The target was a thioredoxin-dependent peroxiredoxin from Gammaproteobacteria, a member of an enzyme family that reduces peroxides.

Target sequence: MPALEIGQVVPDFTAPATSETTFTLSDYRGVSNVIIYFYPKDSTPGCTTEGQNFRDMKEELASNDTIVFGVSKDTMRRHENFKAKQEFNFELISDESEEVCNLFNVIQLKKLYGKEYMGIVRSTFLIDKEGVLREHWDKVRVKGHTDRVLESVKAL

The starting design was a helical minibinder of 90 residues: SKEKLKKLVKVAEKQLDPELFRDFLEVLLDFREKYLELLEEKNGKITEEEKEEIKEVYMKQFKKLFKNHPFFSFLEDFFDEEFDFSEFED

Structure prediction before any mutation:
Amino acid sequence: MPALEIGQVVPDFTAPATSETTFTLSDYRGVSNVIIYFYPKDSTPGCTTEGQNFRDMKEELASNDTIVFGVSKDTMRRHENFKAKQEFNFELISDESEEVCNLFNVIQLKKLYGKEYMGIVRSTFLIDKEGVLREHWDKVRVKGHTDRVLESVKAL
Amino acid sequence: SKEKLKKLVKVAEKQLDPELFRDFLEVLLDFREKYLELLEEKNGKITEEEKEEIKEVYMKQFKKLFKNHPFFSFLEDFFDEEFDFSEFED
């Protein structure tokens, strides 16, 4: 469960991103809505599909003044390879320190076949042009997800 | 009915450092979720050919994760000889 509440101004943060860029959330105030989606690991088929879906939605997002960023704990080198191989048209944030993940409370206890571990729970956050959290999705199933995110963008 | 996967995960925990073990679990979870998604799309009627196709996709992912780590050979044998997709369905 994220520490952030719908209607709250999301605390500003700065993090490294692909293409030798730096992401700062406050740079988008008055400019764009921001989708930040968190995924467990680069290059798995599920994470690949999610990224491809957002990639293929670029024009619809842009016509609604909305940009998207993906976040995982993978290294920048892995992110650059993933972005290049999948031809993503948006940047990936490398959160090796978990500072961004912790701000959004997306690292949670996961259980699989009798073992428990801490990991990113697939999550998406929609932040409007005023920096206000408008929607979030927890424990996301990839199928159909990006369409539901786009519906929420259009309803802003 | 998940006893074989529980044993696999116990062996993996013993043989892999913690970071690699967590990465293994993330790929395994992705595999189960992708299979369950396909099963739902096919209304429970997934063919043996479709099962082999998805297994090949994930074995390539595991190969990239493990590279030359000896656990990969163990994992190959598990998915070739012991694993049944019913382990994911419960």

The site took in the target's helix beginning at Pro45, the loop before it, two strands joined by a turn at Tyr113, and the loop residues Arg122 and Arg141 to Lys143. The binder faced it mainly with its first three helices. Every structure and binding effect described here was predicted by computation, and none was measured. In each round, a script made one or two replacements in the parent, meaning the best design so far.

The first round combined R22A and E26R, and the takeaway was that predicted binding deteriorated sharply. In the parent, both residues lay in helix 2 against the target's Tyr117. Glu26 also hydrogen-bonded to that tyrosine and formed a salt bridge with the target's Lys110. The variant could not be placed reliably on the target. Putting a positive charge beside Lys110 was a plausible cause, although shortening Arg22 may have contributed.

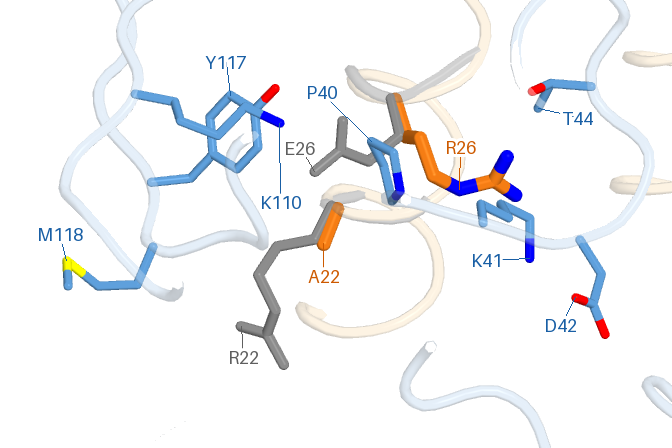
E26R and R22A, laid onto the parent's pose near the target's Lys41, Lys110 and Tyr117, with old side chains gray, new ones orange and target residues blue. Each close-up shows one of several predicted models, with close polar atoms joined by dashes; some don't hold up in repeat predictions, and the text doesn't count them.

With K2Q in place, the binder was predicted to roughly match the parent. Near the binder's N-terminus, glutamine rested against the target's Tyr113 as lysine had, suggesting that this contact needed no positive charge. Some contacts shifted elsewhere, including the loss of the hydrogen bond from the binder's Glu26 to Tyr117. The parent was kept.

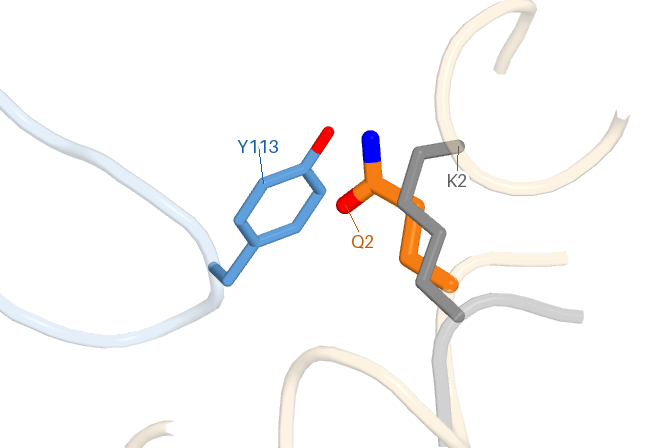
K2Q beside the target's Tyr113.

The variant carrying E26H and Y58F showed a large loss in computed affinity. Histidine is shorter than glutamate and usually neutral, so it was unlikely to preserve the salt bridge to the target's Lys110. Phenylalanine removed the hydroxyl from Tyr58, a helix 3 residue that lay against the target's Pro45. No dependable model of the complex emerged, and the two effects could not be separated.

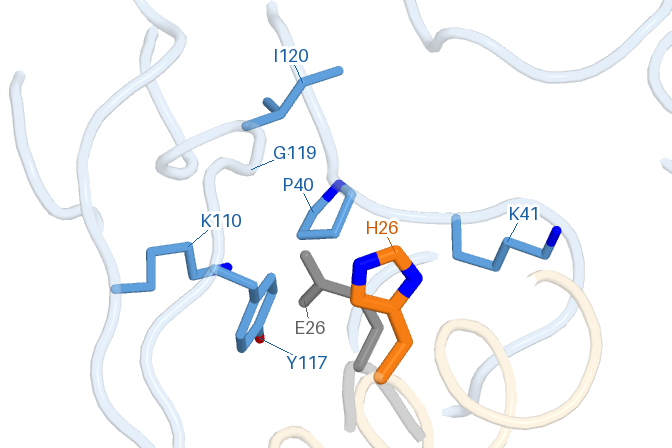
E26H near the target's Lys41, Lys110 and Tyr117.

According to the prediction, K2I with L5F made the binder worse at holding the target. Both positions, one just before helix 1 and one within it, still touched the target's Tyr113. However, the binder's Arg32 lost its packing on that ring, and Glu37 and Glu41 lost theirs on the target's Lys143. The new hydrophobic side chains may have nudged the binder out of position, and the pair was discarded.

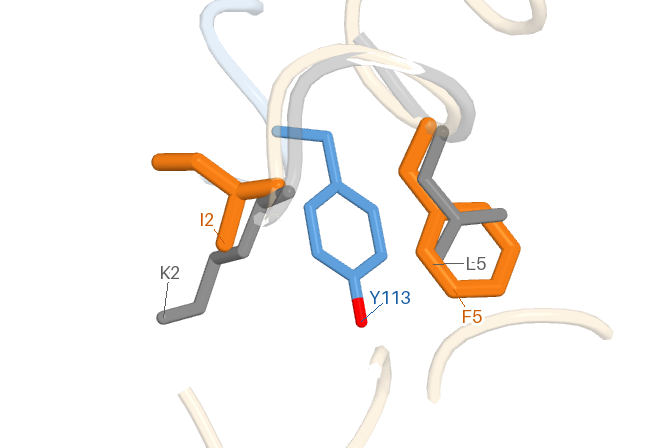
K2I and L5F beside the target's Tyr113.

For F88M, the takeaway was that predicted binding improved. Phe88, in helix 5, had only grazed the target's Tyr113, and methionine made no lasting contact with the target. Its neighbors did gain contacts: the binder's Phe85 settled against Tyr113, while Glu89 met Leu112 and hydrogen-bonded to the Tyr113 backbone. Others were lost, including the salt bridge from the binder's Asp30 to Arg122. The benefit therefore seemed indirect, perhaps because a flexible side chain let the C-terminal end rearrange. This variant became the parent.

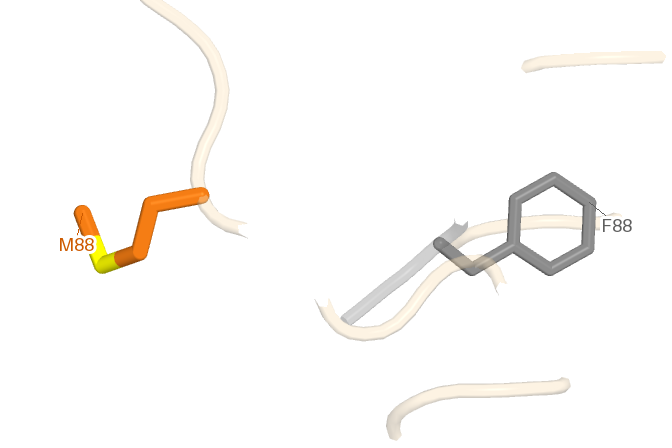
F88M, with the old binder laid onto the new pose and no target residue close enough to be drawn.

With L5W and E26L in place, the modelled binder fell far short of the parent. Tryptophan still met the target's Tyr113. Leucine at position 26 lay against the target's Pro40 and Lys41, but gave up the salt bridge to Lys110 and all contact with Tyr117. The binder's Leu28 and Leu29 also came away from Leu112. Nonpolar packing apparently did not make up for the carboxylate, though the bulky tryptophan could have shared the responsibility.

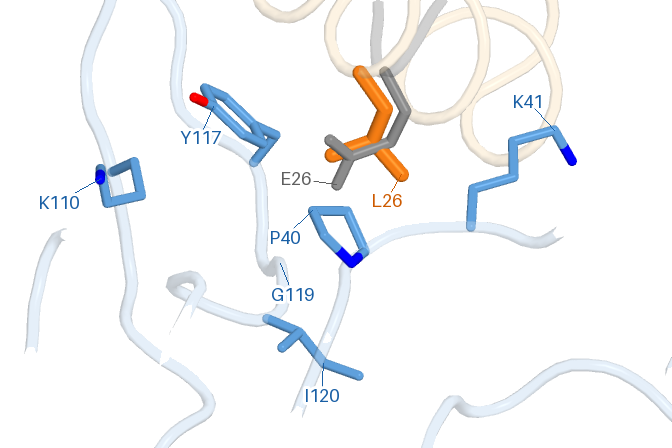
E26L near the target's Pro40, Lys41, Lys110 and Tyr117.

Variant V57I showed essentially no change in computed affinity. Valine and isoleucine, in helix 3, each only brushed the target's Pro45. An extra carbon at this fringe position made no new contact, and the parent was retained.

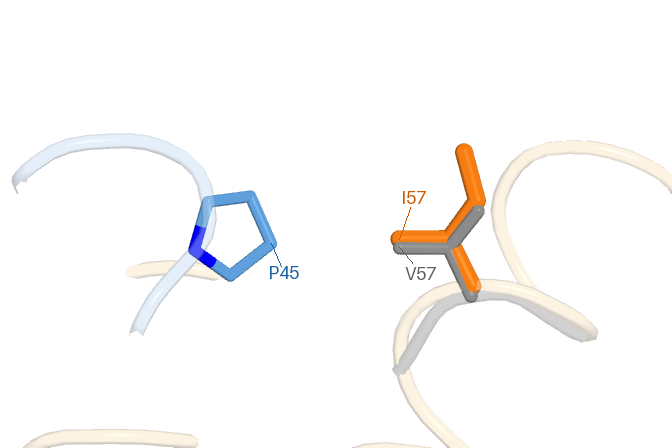
V57I beside the target's Pro45.

By the prediction, D30W with Q61R left the binder much worse at holding the target. Asp30, in helix 2, had hydrogen-bonded to the target's Thr44 and the backbone of Gly46, while Gln61, in helix 3, lay against Pro45. The start of a helix exposes backbone NH groups, which suit a small carboxylate and offer little to a large indole ring. That mismatch might explain why no convincing bound structure was found, but the arginine was not tested separately.

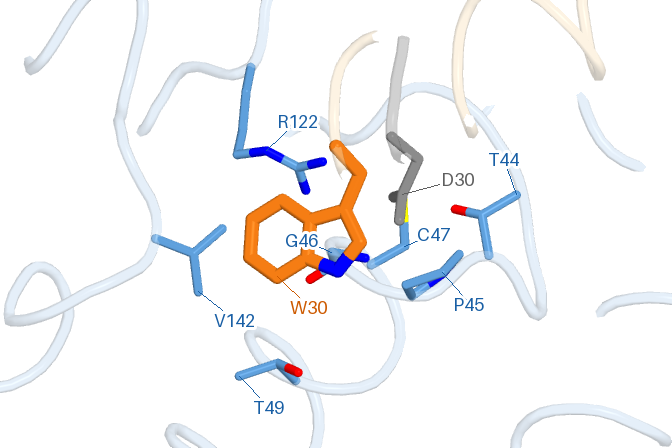
D30W near the target's Thr44, Pro45, Gly46 and Arg122.

The takeaway for K2N with L29A was that predicted binding held about steady. Asparagine kept only a faint contact with the target's Tyr113, whereas alanine, in helix 2, still reached Leu112. The binder's Glu33 gained a salt bridge to Arg122, and Glu26 lost its hydrogen bond to Tyr117. Neither long side chain seemed essential, but the variant offered no advantage and was not adopted.

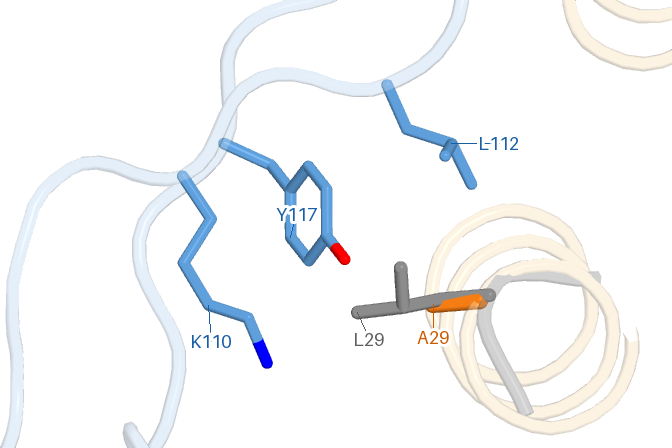
L29A near the target's Lys110, Leu112 and Tyr117.

With L25I and E41L in place, the binder was expected to underperform the parent. Isoleucine kept the helix 2 contact with the target's Tyr117 and added one with Leu112. Leucine at position 41, however, gave up a salt bridge to the target's Lys143 and hardly reached it. The lost charge pair might have explained the decline, as might the lower helix propensity of a beta-branched isoleucine.

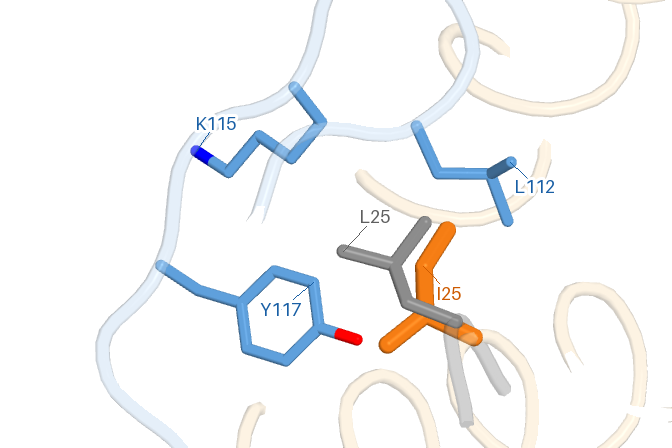
L25I near the target's Leu112, Lys115 and Tyr117.

Variant F85Y came out about level with the parent in predicted affinity. The binder's Phe85, in helix 5, had rested on the target's Tyr113, but the more polar tyrosine found no stable contact. Other binder residues traded places around Tyr113, with Leu28 and Glu87 gaining contacts as Arg32 and Glu89 lost hydrogen bonds. These peripheral contacts appeared interchangeable, and phenylalanine stayed.

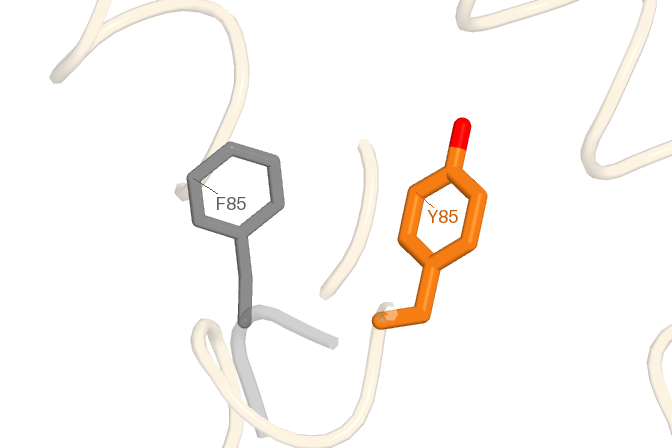
F85Y, with the old binder laid onto the new pose and no target residue within drawing range.

According to the prediction, E26M with L29I made the binder far worse at holding the target. Methionine offered length without the charge that had paired with the target's Lys110, and isoleucine altered the side chain facing Leu112. No trustworthy placement was obtained. Because position 29 had tolerated alanine, the missing glutamate was the likelier cause, although isoleucine's branching could not be ruled out.

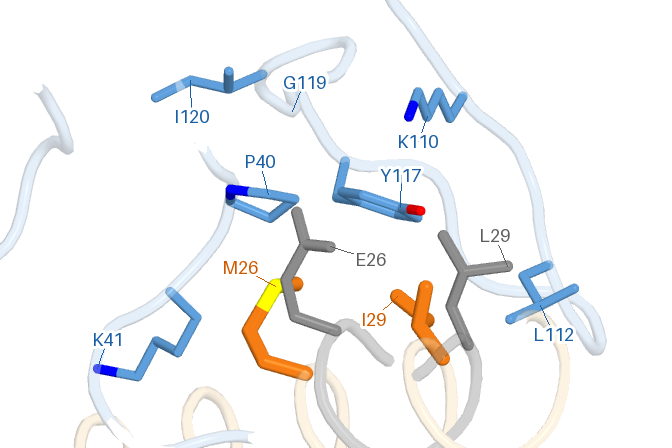
E26M and L29I near the target's Lys110, Leu112 and Tyr117.

For L25Q with K64E, the takeaway was that predicted binding deteriorated. Glutamate in helix 3 removed a like-charge approach to the target's Lys85, yet formed no steady contact of its own. Glutamine still lay against the target's Tyr117, but the binder's Val9 and Phe21 lost contacts with Tyr113 and Lys115, respectively. A polar amide may have suited this patch less well than leucine, though neither replacement was tried alone.

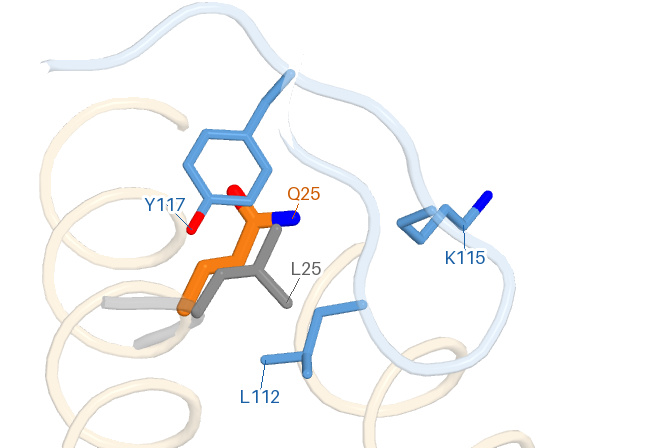
L25Q near the target's Leu112, Lys115 and Tyr117.

With K6E and Q61T in place, the binder was predicted to outbind the parent. Glu6, in helix 1, kept the contact with the target's Tyr113, and Thr61 kept the one with Pro45. Elsewhere, the binder's Asp30 regained its salt bridge to Arg122 and Leu28 returned to Tyr113, while Val9, Phe85 and Glu89 each lost a contact. Added negative charge may have suited the lysine-rich site, or compact threonine may have fitted the proline better, but neither could be credited individually. Both were carried forward into the new parent.

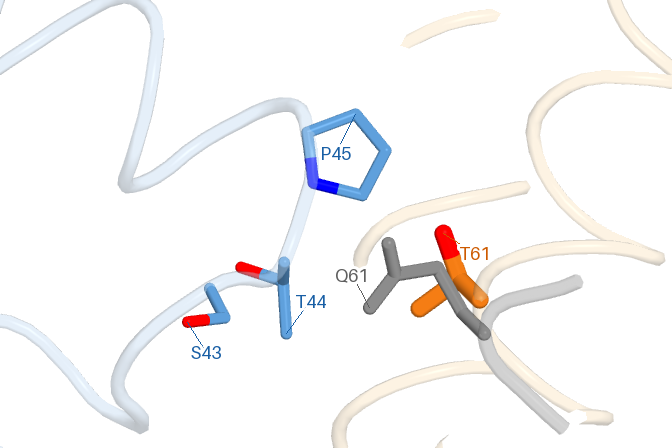
Q61T near the target's Ser43, Thr44 and Pro45.

Variant E26S showed a loss in computed affinity. Short, neutral serine touched the target's Lys41 but surrendered the salt bridge to Lys110, the hydrogen bond to Tyr117, and the packing on Pro40 and Tyr117. This single replacement isolated position 26, supporting the inference that glutamate's reach and charge mattered. The parent was kept.

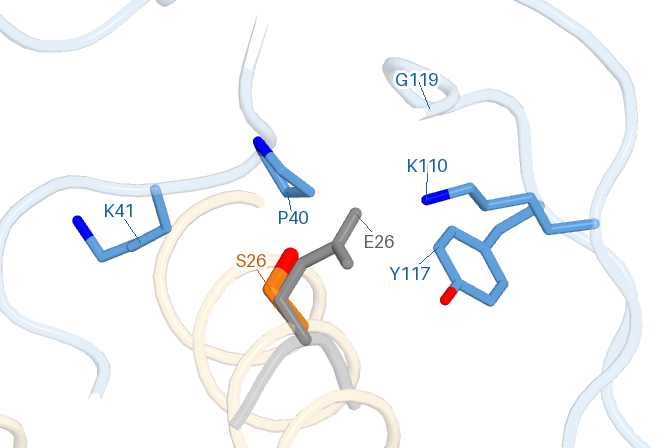
E26S near the target's Pro40, Lys41, Lys110 and Tyr117.

By the prediction, D30Y made the binder much worse at holding the target. Tyrosine lay against the target's Pro40, abandoning the hydrogen bonds to Thr44 and the Gly46 backbone as well as the salt bridge to Arg122. The binder's Arg22 also came near the like-charged Lys73 of the target. As with tryptophan earlier, a large ring seemed unable to stand in for aspartate, and here no second replacement clouded the result.

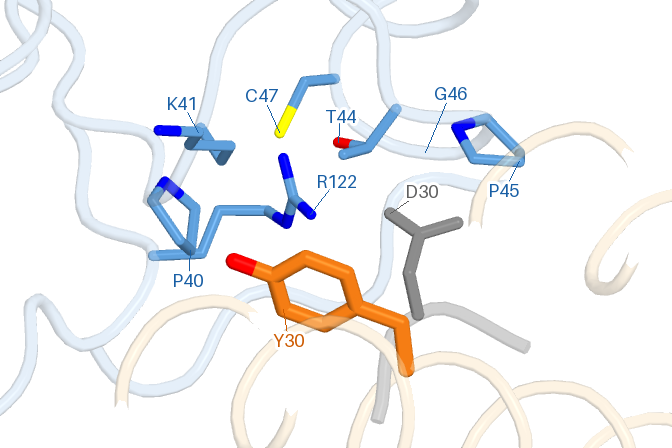
D30Y near the target's Pro40, Thr44, Gly46 and Arg122.

The takeaway for L29A on its own was that predicted binding stayed about the same. Alanine again reached the target's Leu112, and the binder's Glu33 again paired with Arg122 while Glu26 lost its hydrogen bond to Tyr117. The full bulk of leucine seemed dispensable here, but with nothing gained the parent remained.

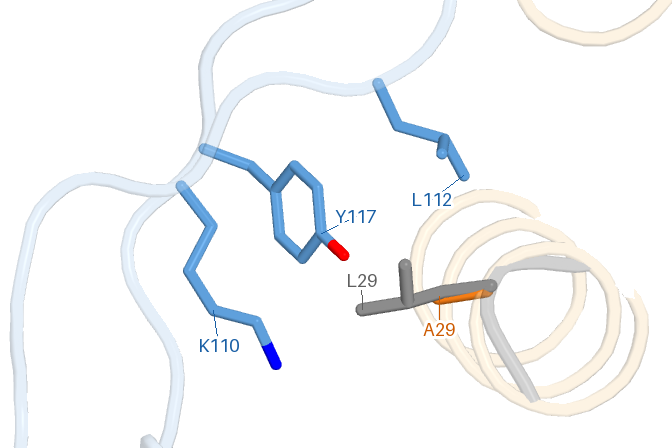
L29A beside the target's Leu112, with Lys110 and Tyr117 nearby.

The best design overall carried K6E, Q61T and F88M. It was predicted to bind better than the starting design, and its interface was modelled with confidence.

Final sequence: SKEKLEKLVKVAEKQLDPELFRDFLEVLLDFREKYLELLEEKNGKITEEEKEEIKEVYMKTFKKLFKNHPFFSFLEDFFDEEFDFSEMED

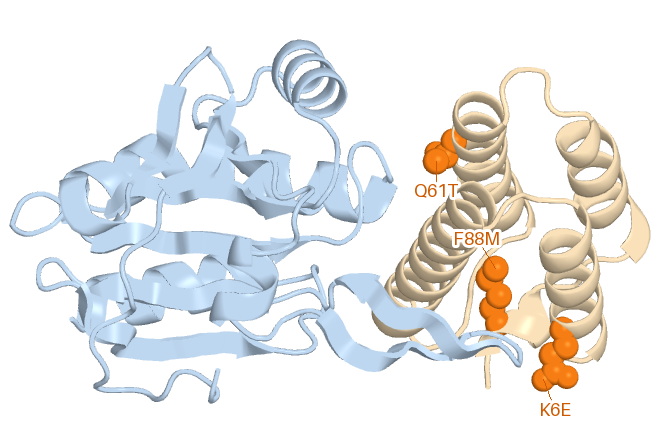
The whole final complex, with the target pale blue, the binder pale orange and the side chains that differ from the start shown as orange spheres.

Taken together, the predictions favored two acidic anchors on the binder's helix 2. Position 26 called for glutamate, reaching the target's Lys110 while lying against Tyr117. Its hydrogen bond to that tyrosine could be lost with little effect, which suggested that the salt bridge mattered more. Position 30 called for aspartate, meeting Thr44 and the Gly46 backbone with Arg122 close by. Every variant that replaced either anchor had weaker predicted binding, so the clearest things to avoid were neutral or positive side chains at 26 and aromatic rings at 30.

Around these anchors, the models favored moderate nonpolar packing: the binder's Leu5, Leu25 and Leu28 against the target's Leu112, Tyr113 and Tyr117, and Tyr58 and Thr61 against Pro45. The binder's Glu13, Asp23 and Glu40 paired with the target's Lys115, Lys41 and Arg141, although they were never varied. Aromatic residues at position 5 and substitutes for Leu25 appeared only in paired replacements that fared worse, which gave tentative grounds to avoid them. Positions 2, 29, 57 and 85 tolerated some change, while methionine was preferred to phenylalanine at 88, apparently for indirect reasons.